# Fitting a minibinder to a DUF2384 protein

How does a small protein cover an oily surface bordered by acids? This site on a DUF2384 domain-containing protein from a Gammaproteobacteria bacterium offers leucines, alanines and glycines to pack against, but its aspartates and glutamates need water or polar partners.

The target sequence: MFARTADTIDEDLQIQAGADNLTRDELAEAGITGFFAIAREWGINNDEARILLGNPSRSRFYELRKGNPAACHSLGDDELDRLAYLTGIYAMLNILYSADSHTDWLRNESNLPADALYRPWGLGSPLQYMLSGQLKALSDIHEYVNAERGGM

The starting 92-residue minibinder: EEEEEEKLLLFLRFFKKTFNGDDDVEKLLEVVIKLAESIASSDERDAFAKLLKKYKKAKKKDDDDSEEAQRILITIFFTLFETIFFRRRRRR

The predicted pose of the binder on its target:
């Protein structure tokens, strides 16, 4: 992080601190808003949504679902990564499929081996894998779908 | 550089408003286009161009309330959101 000169610090202390906090805070608020819109479209319930967010307490989850700014601003790097992966997965699936089709894709169960050819989730569906609660699962699905988009 | 930071903040605010209600979708599109032009890599620029073509095609039906056009616009927003977030995380 690069600090500005002393002459601009007084003005920029308000703007810089606000902009750095505001940028991260705005990103967190936007990510949470987008996540719950995605969750509605994917038809997942609150317990599943909590898992995707990294299992926050039920109280914290409720505050996030309400869009409470303080709750959103308290998200750490792990939760922000989850939001980035989830929004990226949503966007790439919409490039690849129709709205109805990408929701079916998430739930399409497979009994083929995990490495049947570029499929990290093994048996079951992509959503089941994502619901393991691991950040790696989100990263794996994100990478897979990103590779499929690049093949278009 | 400072202009690009200001555009990023404006984008994040409009992105949030899009999912709280359908406010100023055209303003958000304008910001998205400018931000994508200023920060996109060649790979990201190609993906953006494909999405923009789809959006323009959907809007050509003279149908501002087209669900397809709105879905494509939301897809563009999330594509940029992911890119911006990961770019910030890699900045160290």
């Amino acid at each position: 992080m690069f600090a500005r000169t002393a002459d601009t610090i007084d003005e920029d202390l308000q703007i810089q601190a606000g902009a750095d906090n505001l940028t991260r805070d705005e990103l967190a608020e936007a990510g949470i808003t987008g996540f719950f819109a995605i969750a509605r479209e994917w038809g997942i319930n609150n317990d599943e949504a909590r898992i995707l967010l990294g299992n926050p307490s039920r109280s914290r989850f409720y505050e996030l679902r309400k869009g409470n700014p303080a709750a959103c601003h308290s998200l750490g790097d792990d939760e922000l990564d989850r939001l980035a992966y989830l929004t990226g997965i949503y966007a790439m699936l919409n490039i690849l499929y129709s709205a109805d089709s990408h929701t079916d894709w998430l739930r399409n169960e497979s009994n083929l081996p995990a490495d049947a050819l570029y499929r990290p989730w093994g048996l079951g569906s992509p959503l089941q894998y994502m619901l393991s609660g691991q950040l790696k699962a989100l990263s794996d699905i994100h990478e897979y779908v990103n590779a499929e988009r690049g093949g278009m | 550089e400072e202009e690009e930071e200001e555009k990023l903040l404006l984008f994040l605010r409009f992105f949030k408003k899009t999912f709280n209600g359908d406010d100023d979708v055209e303003k958000l599109l304008e910001v998205v286009i400018k931000l994508a032009e200023s920060i996109a890599s060649s790979d990201e620029r190609d993906a953006f161009a494909k999405l923009l073509k789809k959006y323009k095609k959907a809007k050509k039906k003279d149908d501002d309330d087209s669900e397809e056009a709105q879905r494509i616009l939301i897809t563009i927003f999330f594509t940029l959101f992911e890119t911006i977030f990961f770019r910030r995380r890699r900045r160290r």

The binder meets the target mainly through its first and fourth helices. Each trial mutates the incumbent, the best binder so far, and is compared with it. All structures and binding effects here are computed, not measured in a laboratory.

## The fourth helix and its surroundings

Do p.Val31Ala and p.Phe85Ile together reduce binding? No, they increase predicted binding, and both carry forward. Binder position 31 makes no lasting target contact in either form. The binder's Phe85 lies against target Leu27, Leu80, Asp81 and Ala84, while isoleucine keeps only Ala84. The smaller side chain may let its neighbours settle, as binder Phe11 now reaches target Leu27, but neither mutation is tested alone.

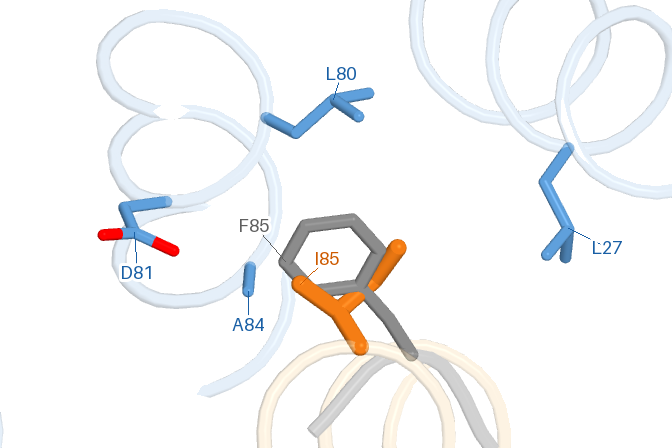
The p.Phe85Ile site, with the old side chain gray, the new one orange, and target Leu27, Leu80, Asp81 and Ala84 blue. Throughout, dashed lines are the polar contacts of just the one model drawn; only those that persist from model to model count as bonds in the text.

Do p.Lys54Ile and p.Phe78Leu make a better or a worse binder? A far worse one, the prediction says. Binder Lys54 only grazes target Ile95, whereas binder Phe78 nestles among target Gly34, Ile38, Thr87 and Tyr90. The variant cannot be placed reliably. Losing the ring is the likelier cause, since leucine would fill less of that space.

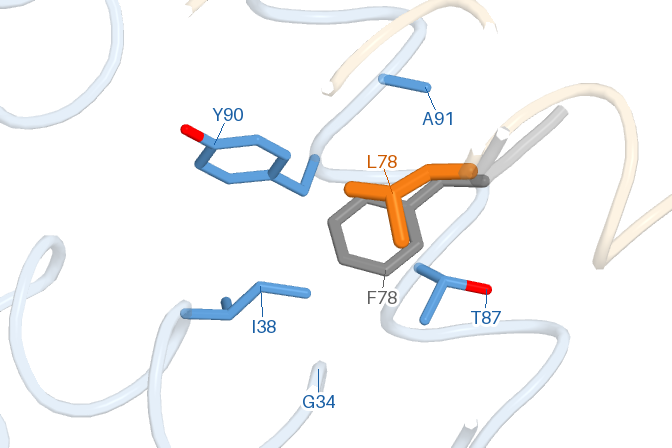
Mutation p.Phe78Leu beside target Gly34, Ile38, Thr87 and Tyr90.

Do p.Lys54Glu and p.Ile85Glu strengthen, weaken or preserve binding? They weaken it, by this estimate. Binder position 54 loses its light touch on target Ile95. Binder Glu85 keeps target Ala84 and adds Leu27 and Leu80, but brings a negative charge near target Asp81. Repulsion plausibly outweighs the added packing.

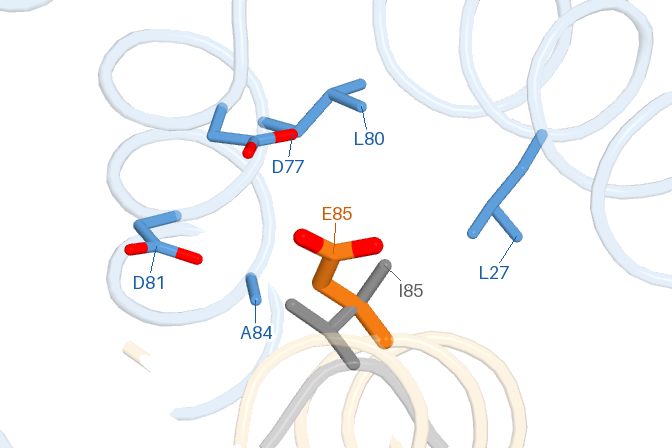
Mutation p.Ile85Glu with target Leu27, Leu80, Asp81 and Ala84.

Do p.Phe15Glu and p.Glu82Leu reduce binding? Yes, predicted binding falls sharply. In the incumbent, Phe15 rests on target Ala30 and Thr33, and the binder's Glu82 hydrogen-bonds to target His142. No dependable arrangement emerges for the variant. Charging a packing residue and removing a hydrogen-bond partner could each be responsible.

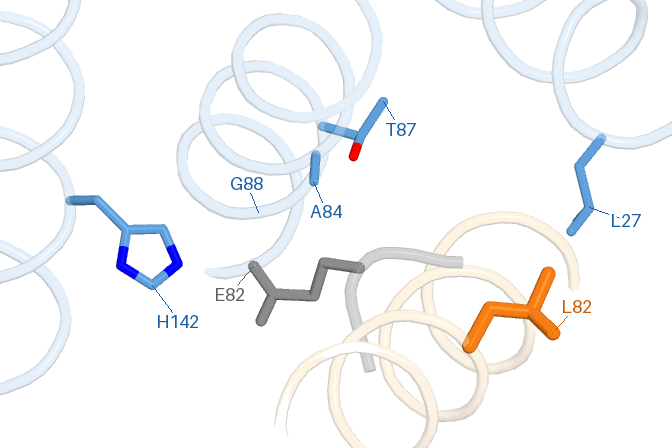
Mutation p.Glu82Leu, laid onto the earlier pose, near target Ala84, Gly88 and His142.

Is the binder better or worse with p.Phe86Arg and p.Arg88Tyr? Better, as modelled, and this becomes the incumbent. Binder Arg86 keeps the contact with target Tyr85, gives up Ala84 and hydrogen-bonds to His142. Binder Tyr88 lays its ring against target Thr23, Arg24 and Leu27, which arginine only brushes. The whole binder also shifts, so the gain may be spread across the interface.

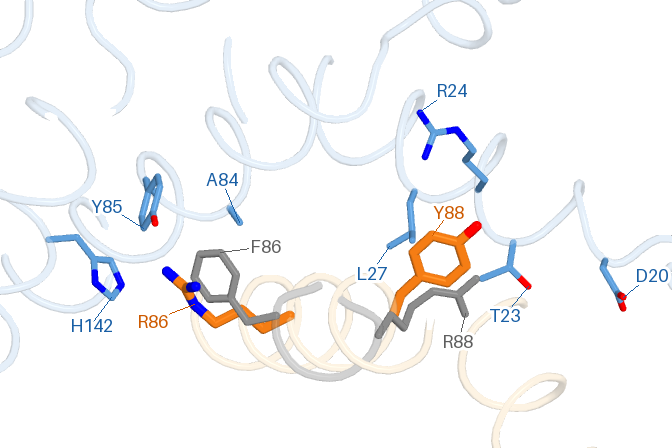
Mutations p.Arg88Tyr and p.Phe86Arg with target Thr23, Arg24, Leu27, Tyr85 and His142.

Does p.Phe81Asp strengthen, weaken or preserve binding? It greatly weakens computed binding. The binder's Phe81 covers target Leu27, Ala30, Gly31 and Thr87, and with aspartate no trustworthy complex is found. This largely nonpolar patch probably cannot repay the cost of stripping water from a carboxylate.

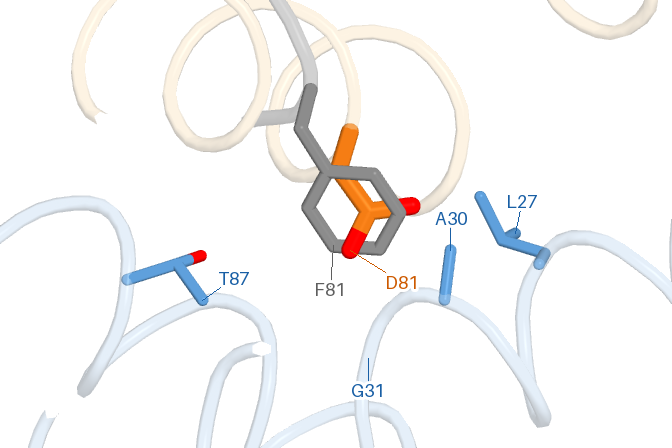
Mutation p.Phe81Asp facing target Leu27, Ala30, Gly31 and Thr87.

## The edges of the interface

Does p.Leu8Thr reduce binding? No, predicted binding rises substantially, and the mutation is kept. On the binder's first helix, Leu8 has no persistent target contact, and threonine merely skims target Thr23. A small polar residue may suit this edge, but the contacts do not explain so large a gain.

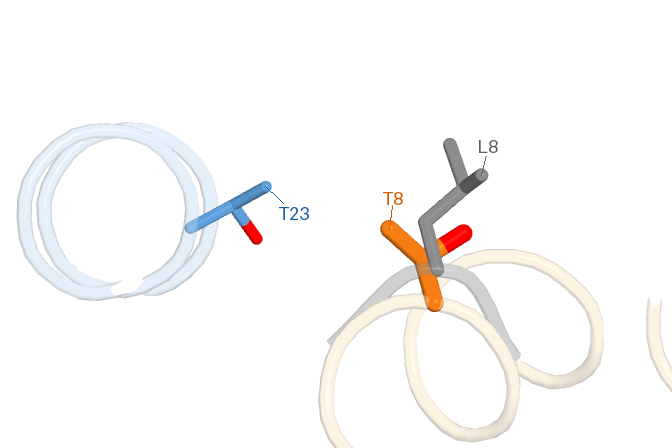
Mutation p.Leu8Thr next to target Thr23.

Do p.Arg71Gln and p.Arg86Trp yield a better or a worse binder? A worse one, by prediction. Binder Arg71 lightly touches target Asn94 and Ala99, while glutamine hydrogen-bonds to Asn94 and the backbone of Tyr97. Binder Trp86 retains target Ala84 and Tyr85 and adds Asp81. Trading positive charge for a bulky ring beside an acid may cost more than the new contacts return.

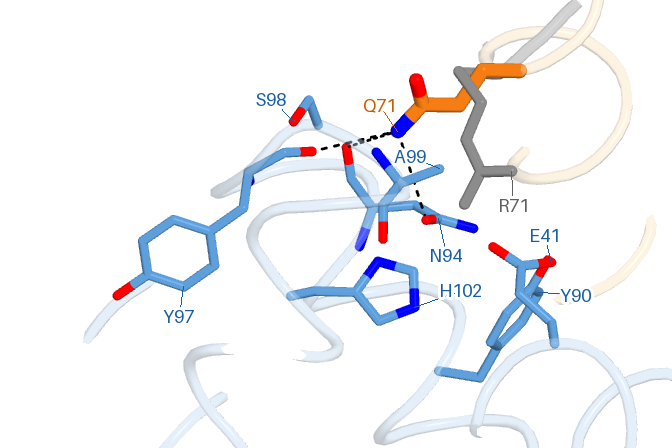
Mutation p.Arg71Gln among target Asn94, Tyr97, Ser98 and Ala99.

## Where the first and fourth helices meet the target

Do p.Leu12Ala and p.Ile84Ala strengthen, weaken or preserve binding? They weaken it severely, by this estimate. Binder Leu12 sits against target Glu26, Leu27 and Ala30, whereas alanine scarcely reaches Glu26 and Ala30. Binder position 84 grazes target Leu27 either way. The binder shifts, perhaps through lost nonpolar bulk, though this trial cannot apportion the damage.

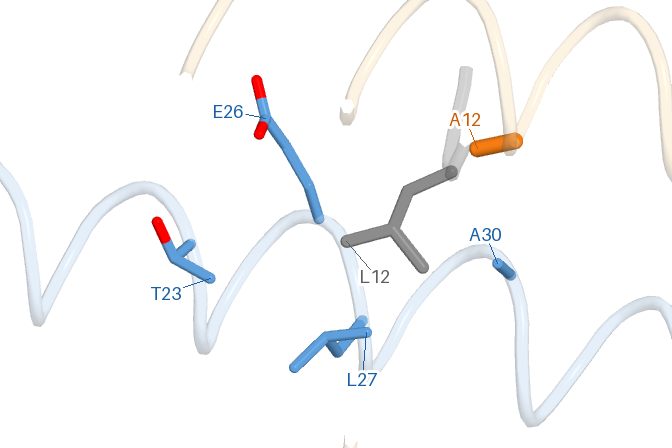
Mutation p.Leu12Ala with target Thr23, Glu26, Leu27 and Ala30.

Do p.Glu5Ile and p.Phe78Tyr reduce binding? Yes, the modelled loss is large. Binder position 5 sheds a like charge near target Asp20, but also its hydrogen bond to Thr23. Binder Tyr78 keeps the ring's packing and hydrogen-bonds to the backbone of target Gly34. Burying that hydroxyl may be costly, or the bond lost at position 5 may matter.

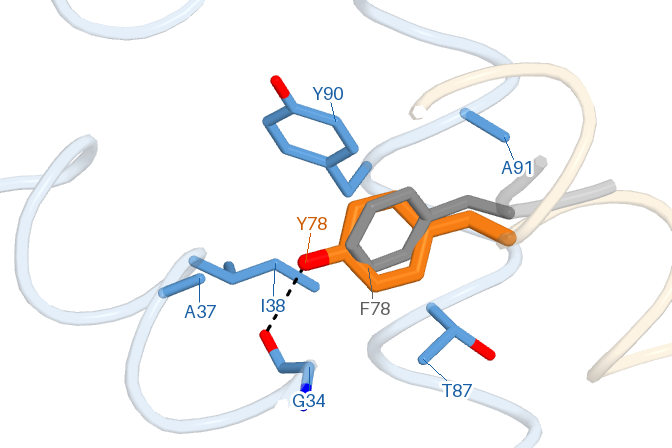
Mutation p.Phe78Tyr amid target Gly34, Ile38, Thr87 and Tyr90.

Do p.Leu9Val and p.Asn20Lys make the binder better or worse? Neither; predicted binding stays comparable, and the incumbent remains. Binder Val9 holds target Leu22 and Thr23 but loses Glu26, while binder Lys20 firms up a faint contact with target Thr33. These effects may be small, or may cancel.

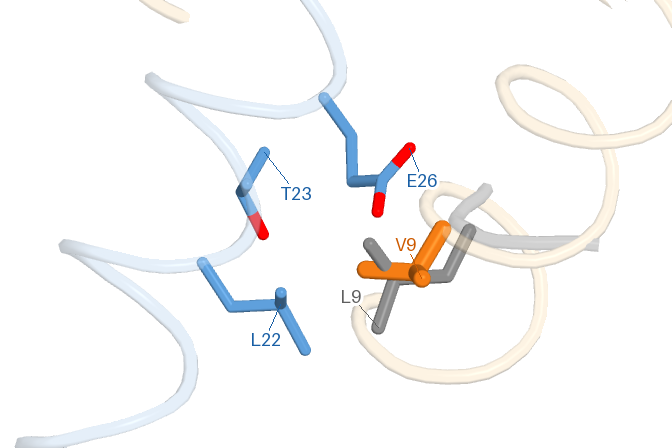
Mutation p.Leu9Val beside target Leu22, Thr23 and Glu26.

Is binding strengthened, weakened or preserved by p.Leu12His and p.Glu82Gln? Greatly weakened, as computed. Binder His12 keeps target Glu26 but loses Leu27 and Ala30, and the binder moves. Binder Gln82, like glutamate, hydrogen-bonds to target His142. That points toward the polar histidine as the problem, although losing the glutamate's charge could contribute.

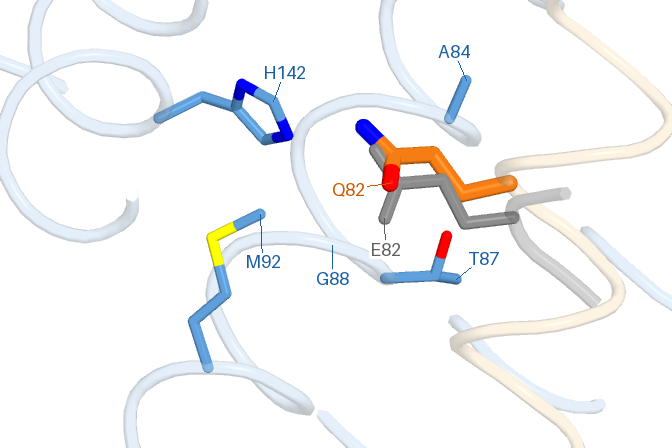
Mutation p.Glu82Gln with target Ala84, Gly88 and His142.

Does p.Ile84Ala alone reduce binding? Yes, predicted binding drops steeply. Binder Ile84 only brushes target Leu27, and alanine brushes Leu22 and Leu27, yet the binder repositions and its Arg13 loses a salt bridge to target Glu26. The branched side chain may brace the binding geometry. The earlier loss with p.Leu12Ala therefore cannot be pinned on position 12.

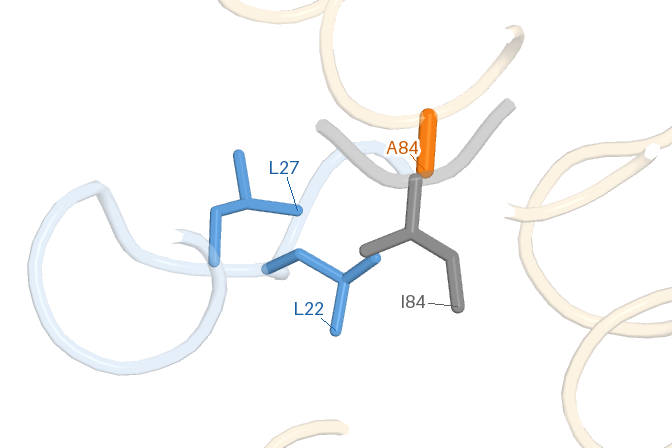
Mutation p.Ile84Ala near target Leu22 and Leu27, with the old binder laid onto the new pose.

Does p.Leu9Ile give a better or a worse binder? Neither; expected binding is similar, so the incumbent stands. Binder Leu9 touches target Leu22, Thr23 and Glu26, and isoleucine keeps only Leu22. Since valine keeps it too, that nonpolar contact may be enough here.

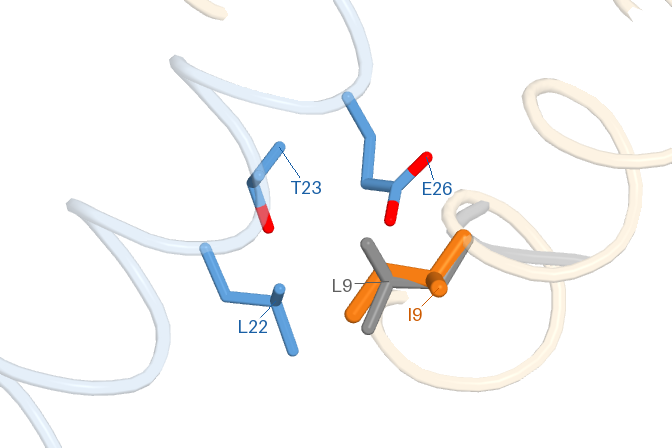
Mutation p.Leu9Ile alongside target Leu22, Thr23 and Glu26.

Do p.Phe81Leu and p.Ile84Val strengthen, weaken or preserve binding? They strengthen it, by this estimate, and both are kept. Binder Leu81 retains target Ala30 and Thr87 while releasing Leu27 and Gly31, and binder Val84 now sits firmly against target Leu27. Trimming both side chains while keeping them nonpolar may allow a closer fit, though their separate contributions are unknown.

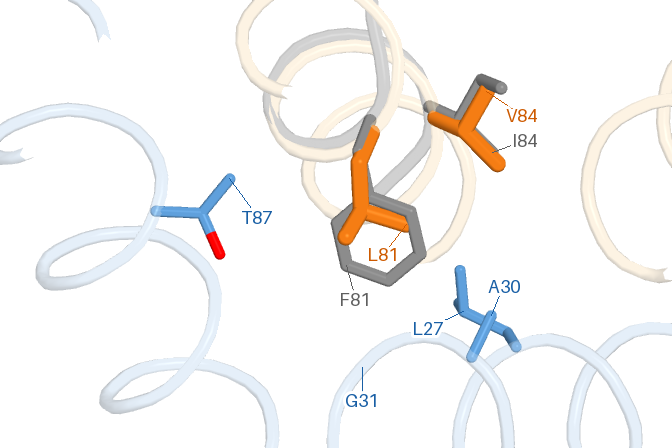
Mutations p.Phe81Leu and p.Ile84Val with target Leu27, Ala30, Gly31 and Thr87.

## The whole interface

This incumbent is the best design overall, predicted to bind far better than the start. It carries p.Leu8Thr, p.Val31Ala, p.Phe81Leu, p.Ile84Val, p.Phe85Ile, p.Phe86Arg and p.Arg88Tyr.

Its sequence: EEEEEEKTLLFLRFFKKTFNGDDDVEKLLEAVIKLAESIASSDERDAFAKLLKKYKKAKKKDDDDSEEAQRILITIFFTLLETVIRRYRRRR

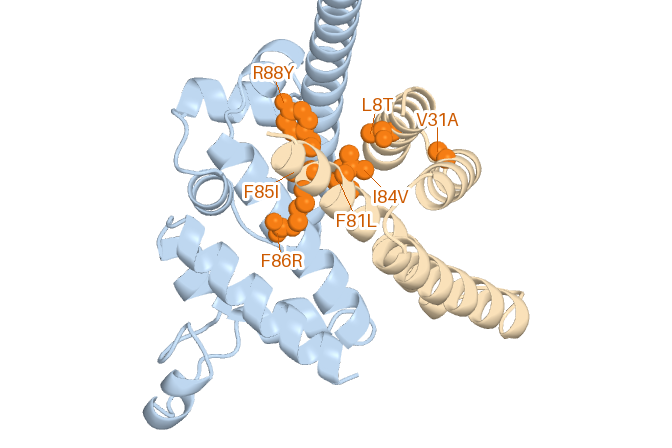
The final complex, with the target pale blue, the binder pale orange and side chains that differ from the start as orange spheres.

The predictions favor a nonpolar centre of well-sized side chains. Binder Phe78 lies by target Gly34 and Tyr90, while binder Leu12, Leu81, Val84 and Ile85 cover the surface around target Leu27, Ala30 and Ala84. Binder position 9 tolerates leucine, isoleucine or valine.

Around that centre, they favor polar side chains: threonine at binder position 8, and arginine at 86 paired with tyrosine at 88. The binder's Glu82 hydrogen-bonds to target His142, and its Arg71 to target Asn94. Binder Arg13, Lys16 and Arg89, never mutated here, form salt bridges with the target's acidic border.

The clearest things to avoid in the binder are aspartate at 81 and alanine at 84, each predicted to be very damaging alone. Less certainly, because they come from paired mutations, the predictions disfavor leucine or tyrosine at 78, alanine or histidine at 12, glutamate at 15 or 85, leucine at 82 and tryptophan at 86.